# Redesigning a nanobody against a DUF6869 protein

The target is a DUF6869 domain-containing protein from Pseudomonadota.

Target sequence: MTEQDFHAWATAYIEAQSQADHINEKHPMWWPIGKFFDLQREHPEDCWRAILAVLDLQPSEKVLGMLAAGPLEDLIEDHGEQFIERIEIEARRRSDFRSLLRGVWKSSTLEIWARVERACEAAT

Starting nanobody: EVQLVESGGGLVQTGDSLRLSCAASGSISPFSSMAWFRQAPGKQRELVARVTNYGITRYADFAKVRFTISRDTAKQTVYLQMSSLRPEDTAVYYCAVKQGLSSYWGQGTQVTVSS

The predicted pose of the binder on its target:
């Protein structure tokens, strides 16, 4: 996927999650939400890039909450070992990423979660 | 502000089942996630199970076989069906919901499992 593909996905994700009503698989705006589910198991790198692309667009707290509780928490749960160092780097560099990460509930292994927790506290 | 009311706790025997319920009020906006946590005496609060707005569930290892989380989005209610209860399941069980990046917690309901 290109940078423009990730921007398009992120833009659509924000629009979908901003809907007043819950949308499901039958809604025309489902595809950016469903794409995270479709790619999470086999393509977590695309999911990581899409999470950052959504964050870069500075969405509402409602959208950030959905991003944290869904895609980011799922990435930590299912791929925490692969991404924990990048999570630590981004949390050190970006206050918006630290805020997003604080929206994740305890997940993954004890070791990975301890590192996530420290990353949320590591304001430098 | 979001208010959470838990019910269904109590004293039961090893092997029994319980169903916990938690109703959320004070907001019309959908929650991104609803969950059950528990805290045994002298231990840290730990996730039991959570369910996202899209119905995706996650369980702690101790809960994967014996417990089932579900939510009724229309009623803004989350349930925990607990089966084959053991003395080590004795804890205060807390309902939690996430709205935006904020978490809201119930007062807790005691579950006690005797030998």

Both chains are numbered sequentially, without antibody-specific numbering. Every structure here is modeled, and every statement about binding is a prediction drawn from those models.

The starting nanobody surrounds target Trp105 with Ser33, Ala35, Phe37, Arg50, Ala96, Lys98 and Ser103. In CDR2, Arg50 and Arg58 form salt bridges with target Glu73 and Asp74, while Tyr54 lies against a largely aromatic patch. In CDR3, Leu101 meets target Leu64, Ser99 and Leu100. This is the first reference, the best design so far, from which each new design is made and against which it is judged.

## Design 1

N53V+Y54G is expected to reduce affinity sharply. Binder Tyr54 hydrogen-bonds to target Gln17 and contacts His22, Trp30, Ile33 and Phe37, whereas glycine only grazes Trp30. Val53 stays against target Met66 but loses asparagine's hydrogen bond to His22. Removing the ring with nothing to replace it is probably costly.

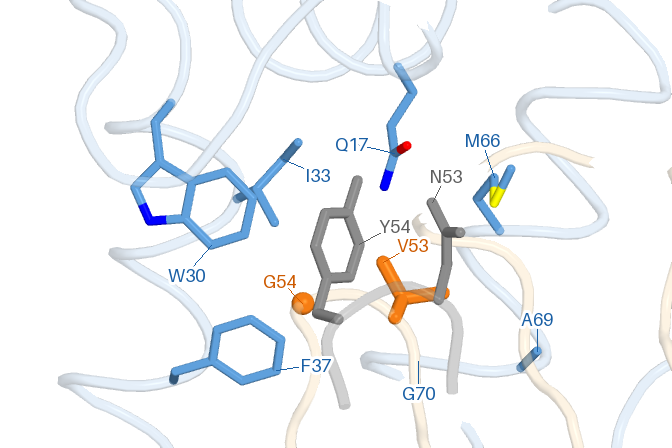
N53V and Y54G near target Gln17, Trp30 and Phe37, with old side chains gray, new ones orange and target residues blue. The close-ups each come from a single predicted structure, whose polar contacts are dashed; the text goes by what most predictions agree on, which may be fewer bonds.

## Design 2

The calculation disfavors S33P+N53V+Q99E. Pro33 adds target Ala69 to its Trp105 contact, but Val53 again gives up the His22 hydrogen bond, and binder Lys98 loses its salt bridge to Glu73. Binder position 99 makes no lasting contact either way. The polar losses may outweigh the added packing.

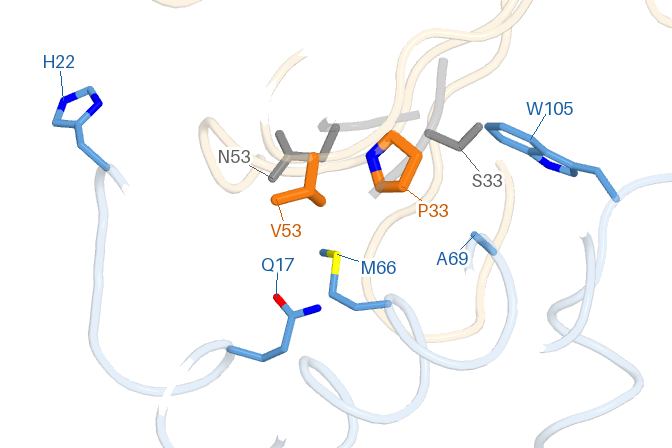
S33P and N53V with target His22, Met66, Ala69 and Trp105.

## Design 3

I56F+L101V is strongly disfavored. Phe56 keeps target Phe37 and adds Trp30, but the shorter Val101 no longer nestles against target Leu64, Ser99 and Leu100. That lost hydrophobic contact is the likelier cause.

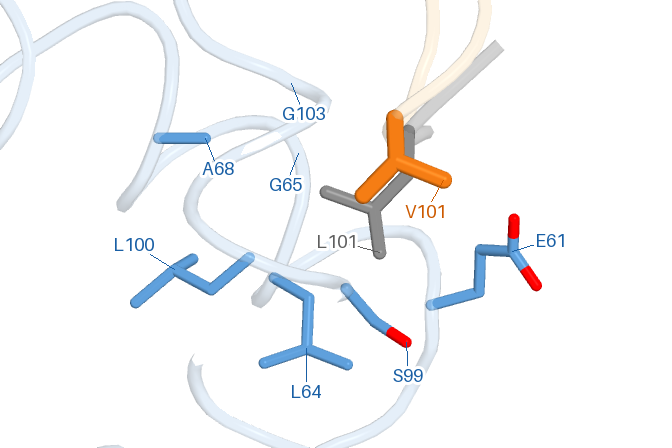
L101V with target Leu64, Ser99 and Leu100.

## Design 4

A large drop in affinity is expected for R58Q+L101A. No reliable pose emerges, so new contacts cannot be read. Glutamine lacks the charge that pairs Arg58 with target Glu73 and Asp74, and alanine removes most of Leu101's side chain. Either could be responsible.

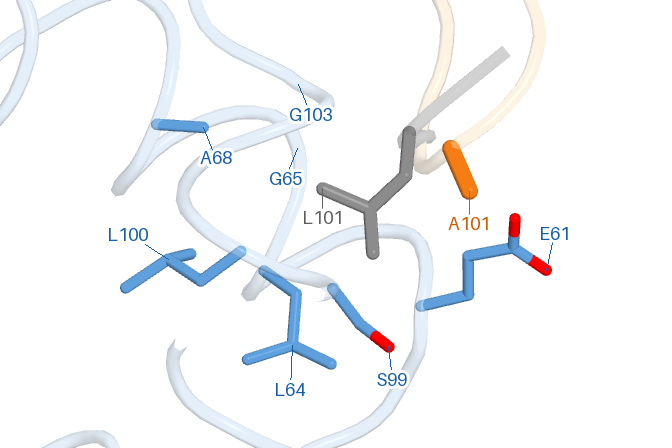
L101A, laid onto the reference pose, near target Leu64, Ser99 and Leu100.

## Design 5

A35D+N53Y+Y54G is heavily disfavored, and its placement on the target is uncertain. Judging from the reference, Asp35 would put a charge against target Trp105, while the other mutations remove the side chains that hydrogen-bond to target His22 and Gln17.

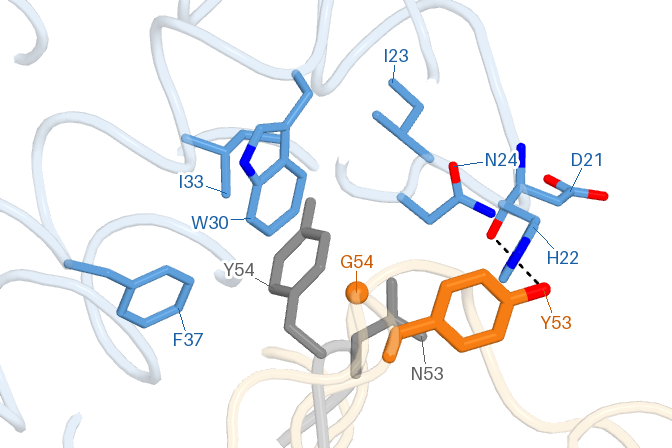
N53Y and Y54G near target His22, Trp30, Ile33 and Phe37.

## Design 6

R58L+G100D+S102G is expected to reduce affinity greatly. Again the model finds no dependable pose. Leucine cannot reproduce Arg58's salt bridges, and Asp100 may be repelled by target Glu61, which binder Gly100 and Ser102 brush in the reference.

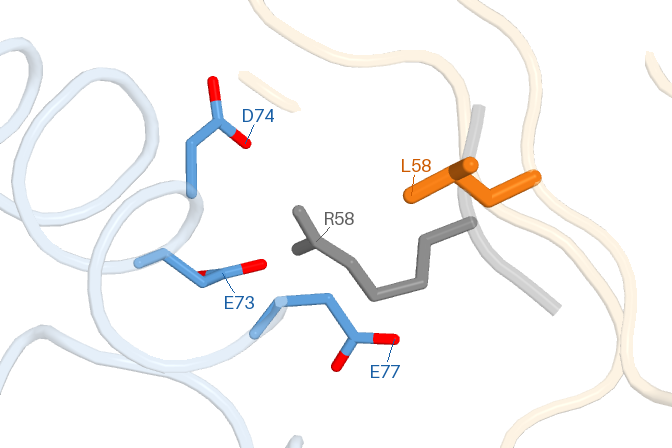
R58L with target Glu73, Asp74 and Glu77.

## Design 7

The calculation strongly disfavors S32Y+N53S+A96V. Tyr32 still meets target Met66, and Val96 still meets Trp105. Ser53 touches target His22 but loses the hydrogen bond and the Met66 contact. These modest changes do not explain so large a setback.

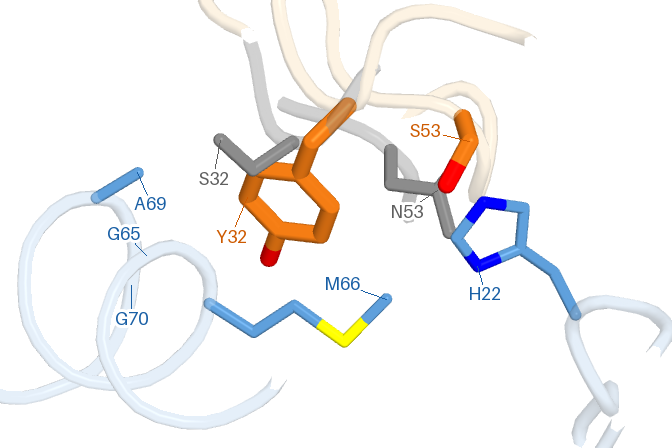
S32Y and N53S with target His22, Met66 and Ala69.

## Design 8

V97Y+K98A is expected to reduce affinity. Binder position 97 stays at the margin of the interface. Ala98 retains target Trp105 but loses lysine's salt bridge to Glu73 and hydrogen bond to the Gly103 backbone, suggesting that the long, charged side chain is useful.

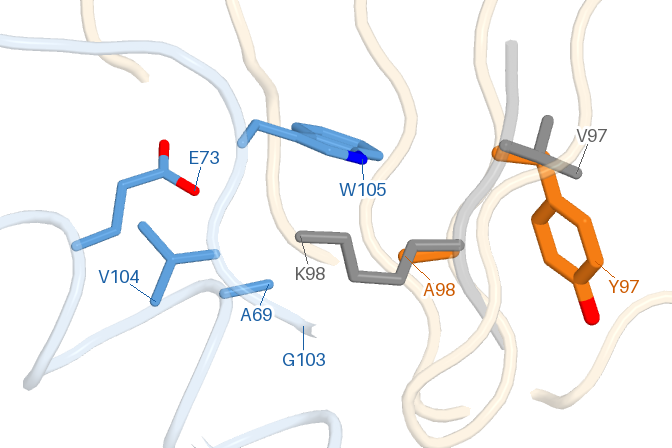
V97Y and K98A with target Glu73, Gly103 and Trp105.

## Design 9

F31N+N53V+Y54G is expected to enhance affinity and becomes the reference. Where Phe31 had no steady partner, Asn31 hydrogen-bonds to the backbone of target Asp21 and Ile23. Gly54 forms a backbone hydrogen bond with Ile23, and Val53 takes over the target's Trp30, Ile33 and Phe37 patch.

Only F31N separates this from Design 1, so it makes the difference in this background. Asparagine plausibly holds the target loop where the smaller CDR2 residues can engage it.

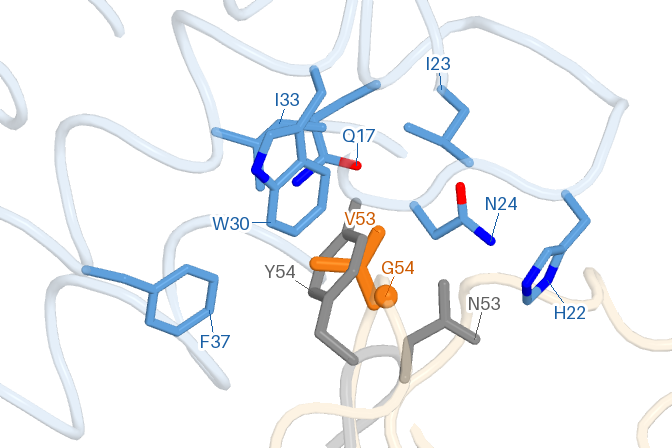
N53V and Y54G with target Ile23, Trp30, Ile33 and Phe37.

## Design 10

N31Y+G54Y+S103G is strongly disfavored. Tyr31 bonds to the target backbone at Asp21 and His22, and Tyr54 regains Gln17, but both hydrogen bonds to Ile23 vanish. Binder Val53 leaves target Trp30 and Ile33, and Gly103 drops serine's hydrogen bond to Trp105. The rings may disrupt the close fit to the target loop, though S103G could also contribute.

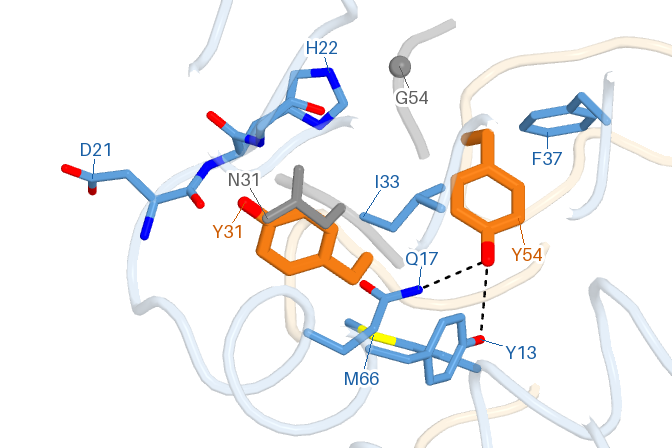
N31Y and G54Y with target Gln17, Asp21, His22 and Ile23.

## Design 11

The calculation favors S33P+G55D, and both mutations carry forward into the new reference. Pro33 trades serine's hydrogen bond to the target Ala69 backbone for packing against Met66 and Ala69, while keeping Trp105. Asp55 only skims target His22. Proline's nonpolar ring seems to suit this surface, but it is never tested alone and also appears in the disfavored Design 2.

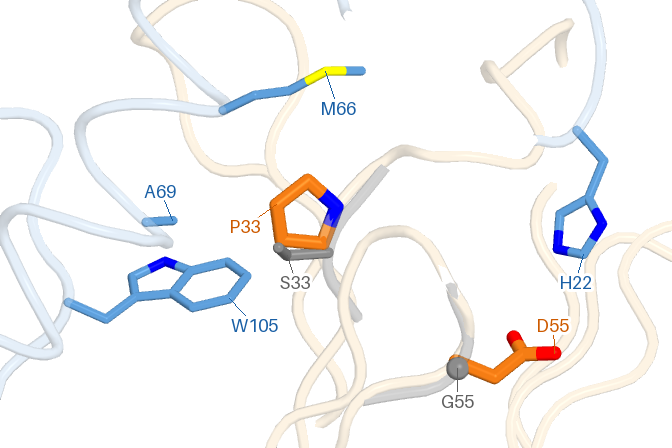
S33P and G55D with target His22, Met66, Ala69 and Trp105.

## Design 12

M34G+G54K+L101M is expected to reduce affinity substantially. Lys54 reaches target Asn24, Glu25 and Trp30 but loses the Ile23 backbone bond, and binder Asn31 shifts from Asp21 and Ile23 to Ala20. Met101 keeps target Leu64, exchanging Ser99 for Glu61 and Leu100. The disturbed loop pairing may matter, and Gly34, hardly touching the target, could loosen the nanobody's core.

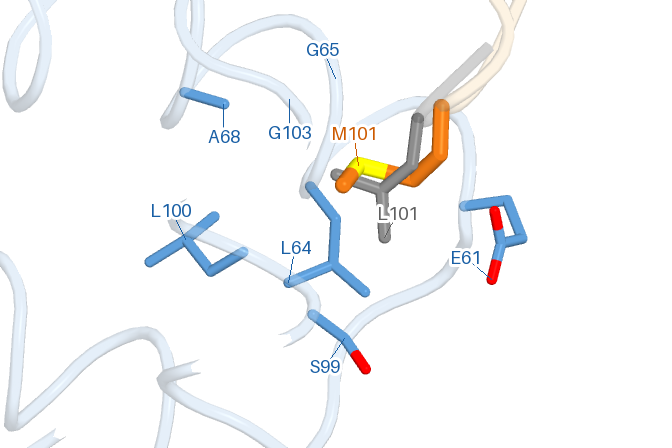
L101M with target Glu61, Leu64 and Leu100.

## Design 13

A35W+V53L is heavily disfavored. Leu53 adds target Ile23 and Trp30 to Ile33. Trp35 contacts target Ala69 and Trp105, but binder Pro33 and Arg50 both lose Trp105. The bulky indole may crowd the pocket that receives the target's tryptophan.

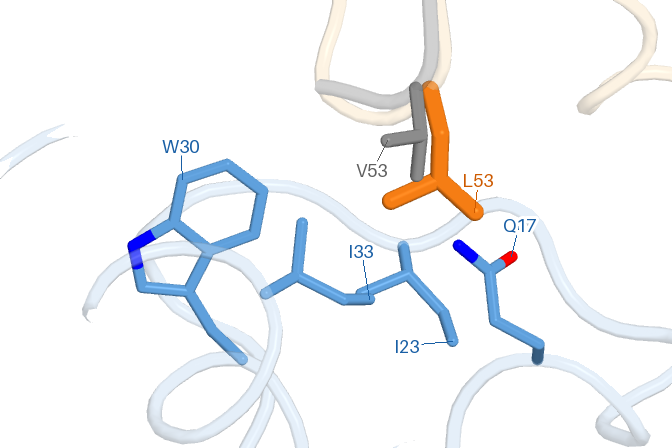
V53L with target Ile23, Trp30 and Ile33.

## Design 14

T52L+I56F leaves predicted affinity about unchanged, so the reference stays. Leu52 settles against target Phe37 and Phe56 adds Glu25, while binder Arg50 and Arg58 lose some packing. Gains and losses may cancel. The apparent tolerance of Phe56 here adds to the suspicion of L101V in Design 3.

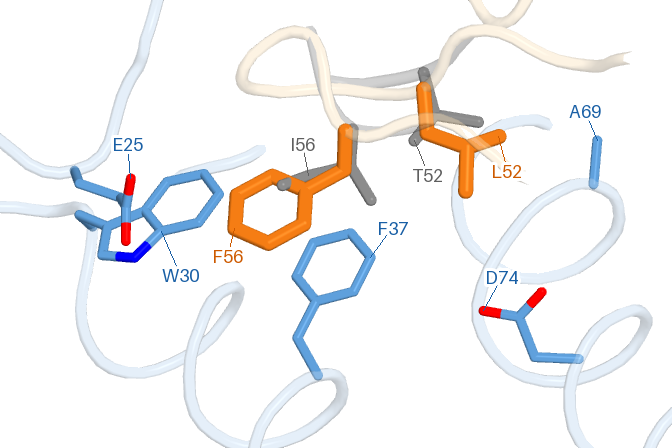
T52L and I56F with target Glu25, Trp30 and Phe37.

## Design 15

The calculation disfavors S29G+A96R. Gly29 gives up only faint contacts with target Lys62 and Met66. Arg96 touches target Trp105 as alanine does, but binder Ser103 loses its hydrogen bond to that residue, perhaps because the larger side chain disturbs the pocket.

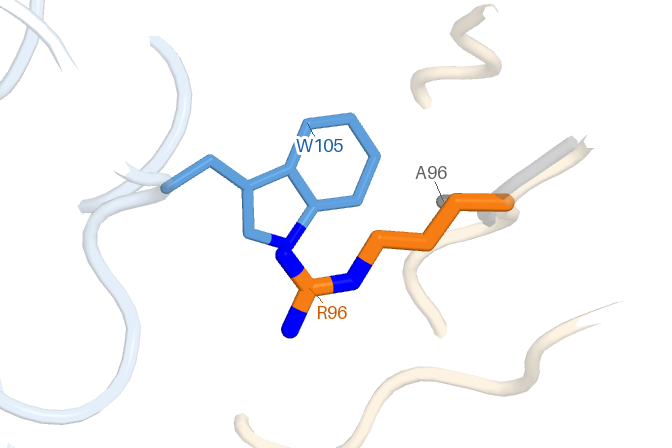
A96R beside target Trp105.

## Design 16

R50V+L101K is expected to reduce affinity sharply. Val50 loses the salt bridges to target Glu73 and Asp74 and scarcely reaches Trp105, while binder Arg58 loses its bridge to Asp78. Lys101 contacts target Glu61 and hydrogen-bonds to Ser99 but leaves Leu64. Both charge pairing and hydrophobic contact suffer, and either may account for the result.

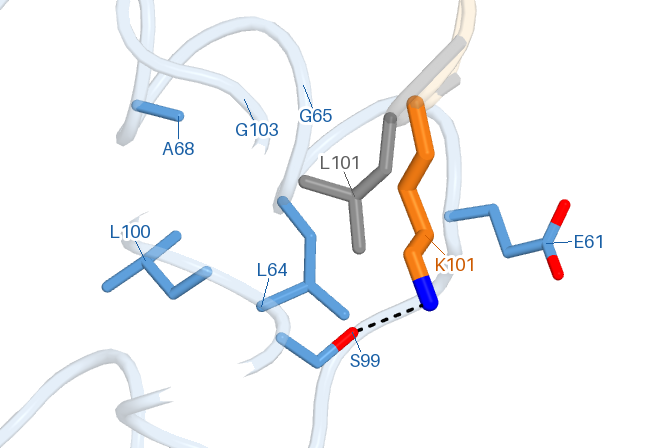
L101K with target Glu61, Leu64 and Ser99.

## What this target wants from a binder

Design 11, carrying F31N+S33P+N53V+Y54G+G55D, is the best overall. The calculation favors it strongly over the start, and its modeled interface is confident.

Final nanobody: EVQLVESGGGLVQTGDSLRLSCAASGSISPNSPMAWFRQAPGKQRELVARVTVGDITRYADFAKVRFTISRDTAKQTVYLQMSSLRPEDTAVYYCAVKQGLSSYWGQGTQVTVSS

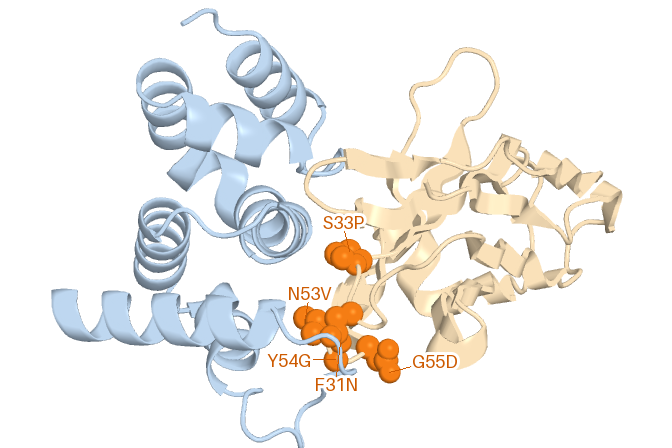
The final complex, with the target pale blue, the binder pale orange and side chains that differ from the start as orange spheres.

The predictions favor a snug pocket for target Trp105, lined by binder Pro33, small alanines at 35 and 96, Phe37, Arg50, Lys98 and Ser103. They favor arginines at 50 and 58 facing the target's acidic Glu73, Asp74 and Asp78, and leucine at 101 against target Leu64.

At the target loop from Asp21 to Ile23, they favor backbone hydrogen bonds from binder Asn31 and Gly54, with hydrophobic Val53 and Ile56 covering the neighboring Trp30, Ile33 and Phe37. These choices work as a set, since Val53 with Gly54 is favored only alongside Asn31.

The calculations argue against bulk or charge at binder positions 35 and 96, removing the positive charge at 50, 58 or 98, replacing Leu101, and enlarging Gly54 once the loop pairing exists. Because these mutations are all tested in combinations, each warning is an inference.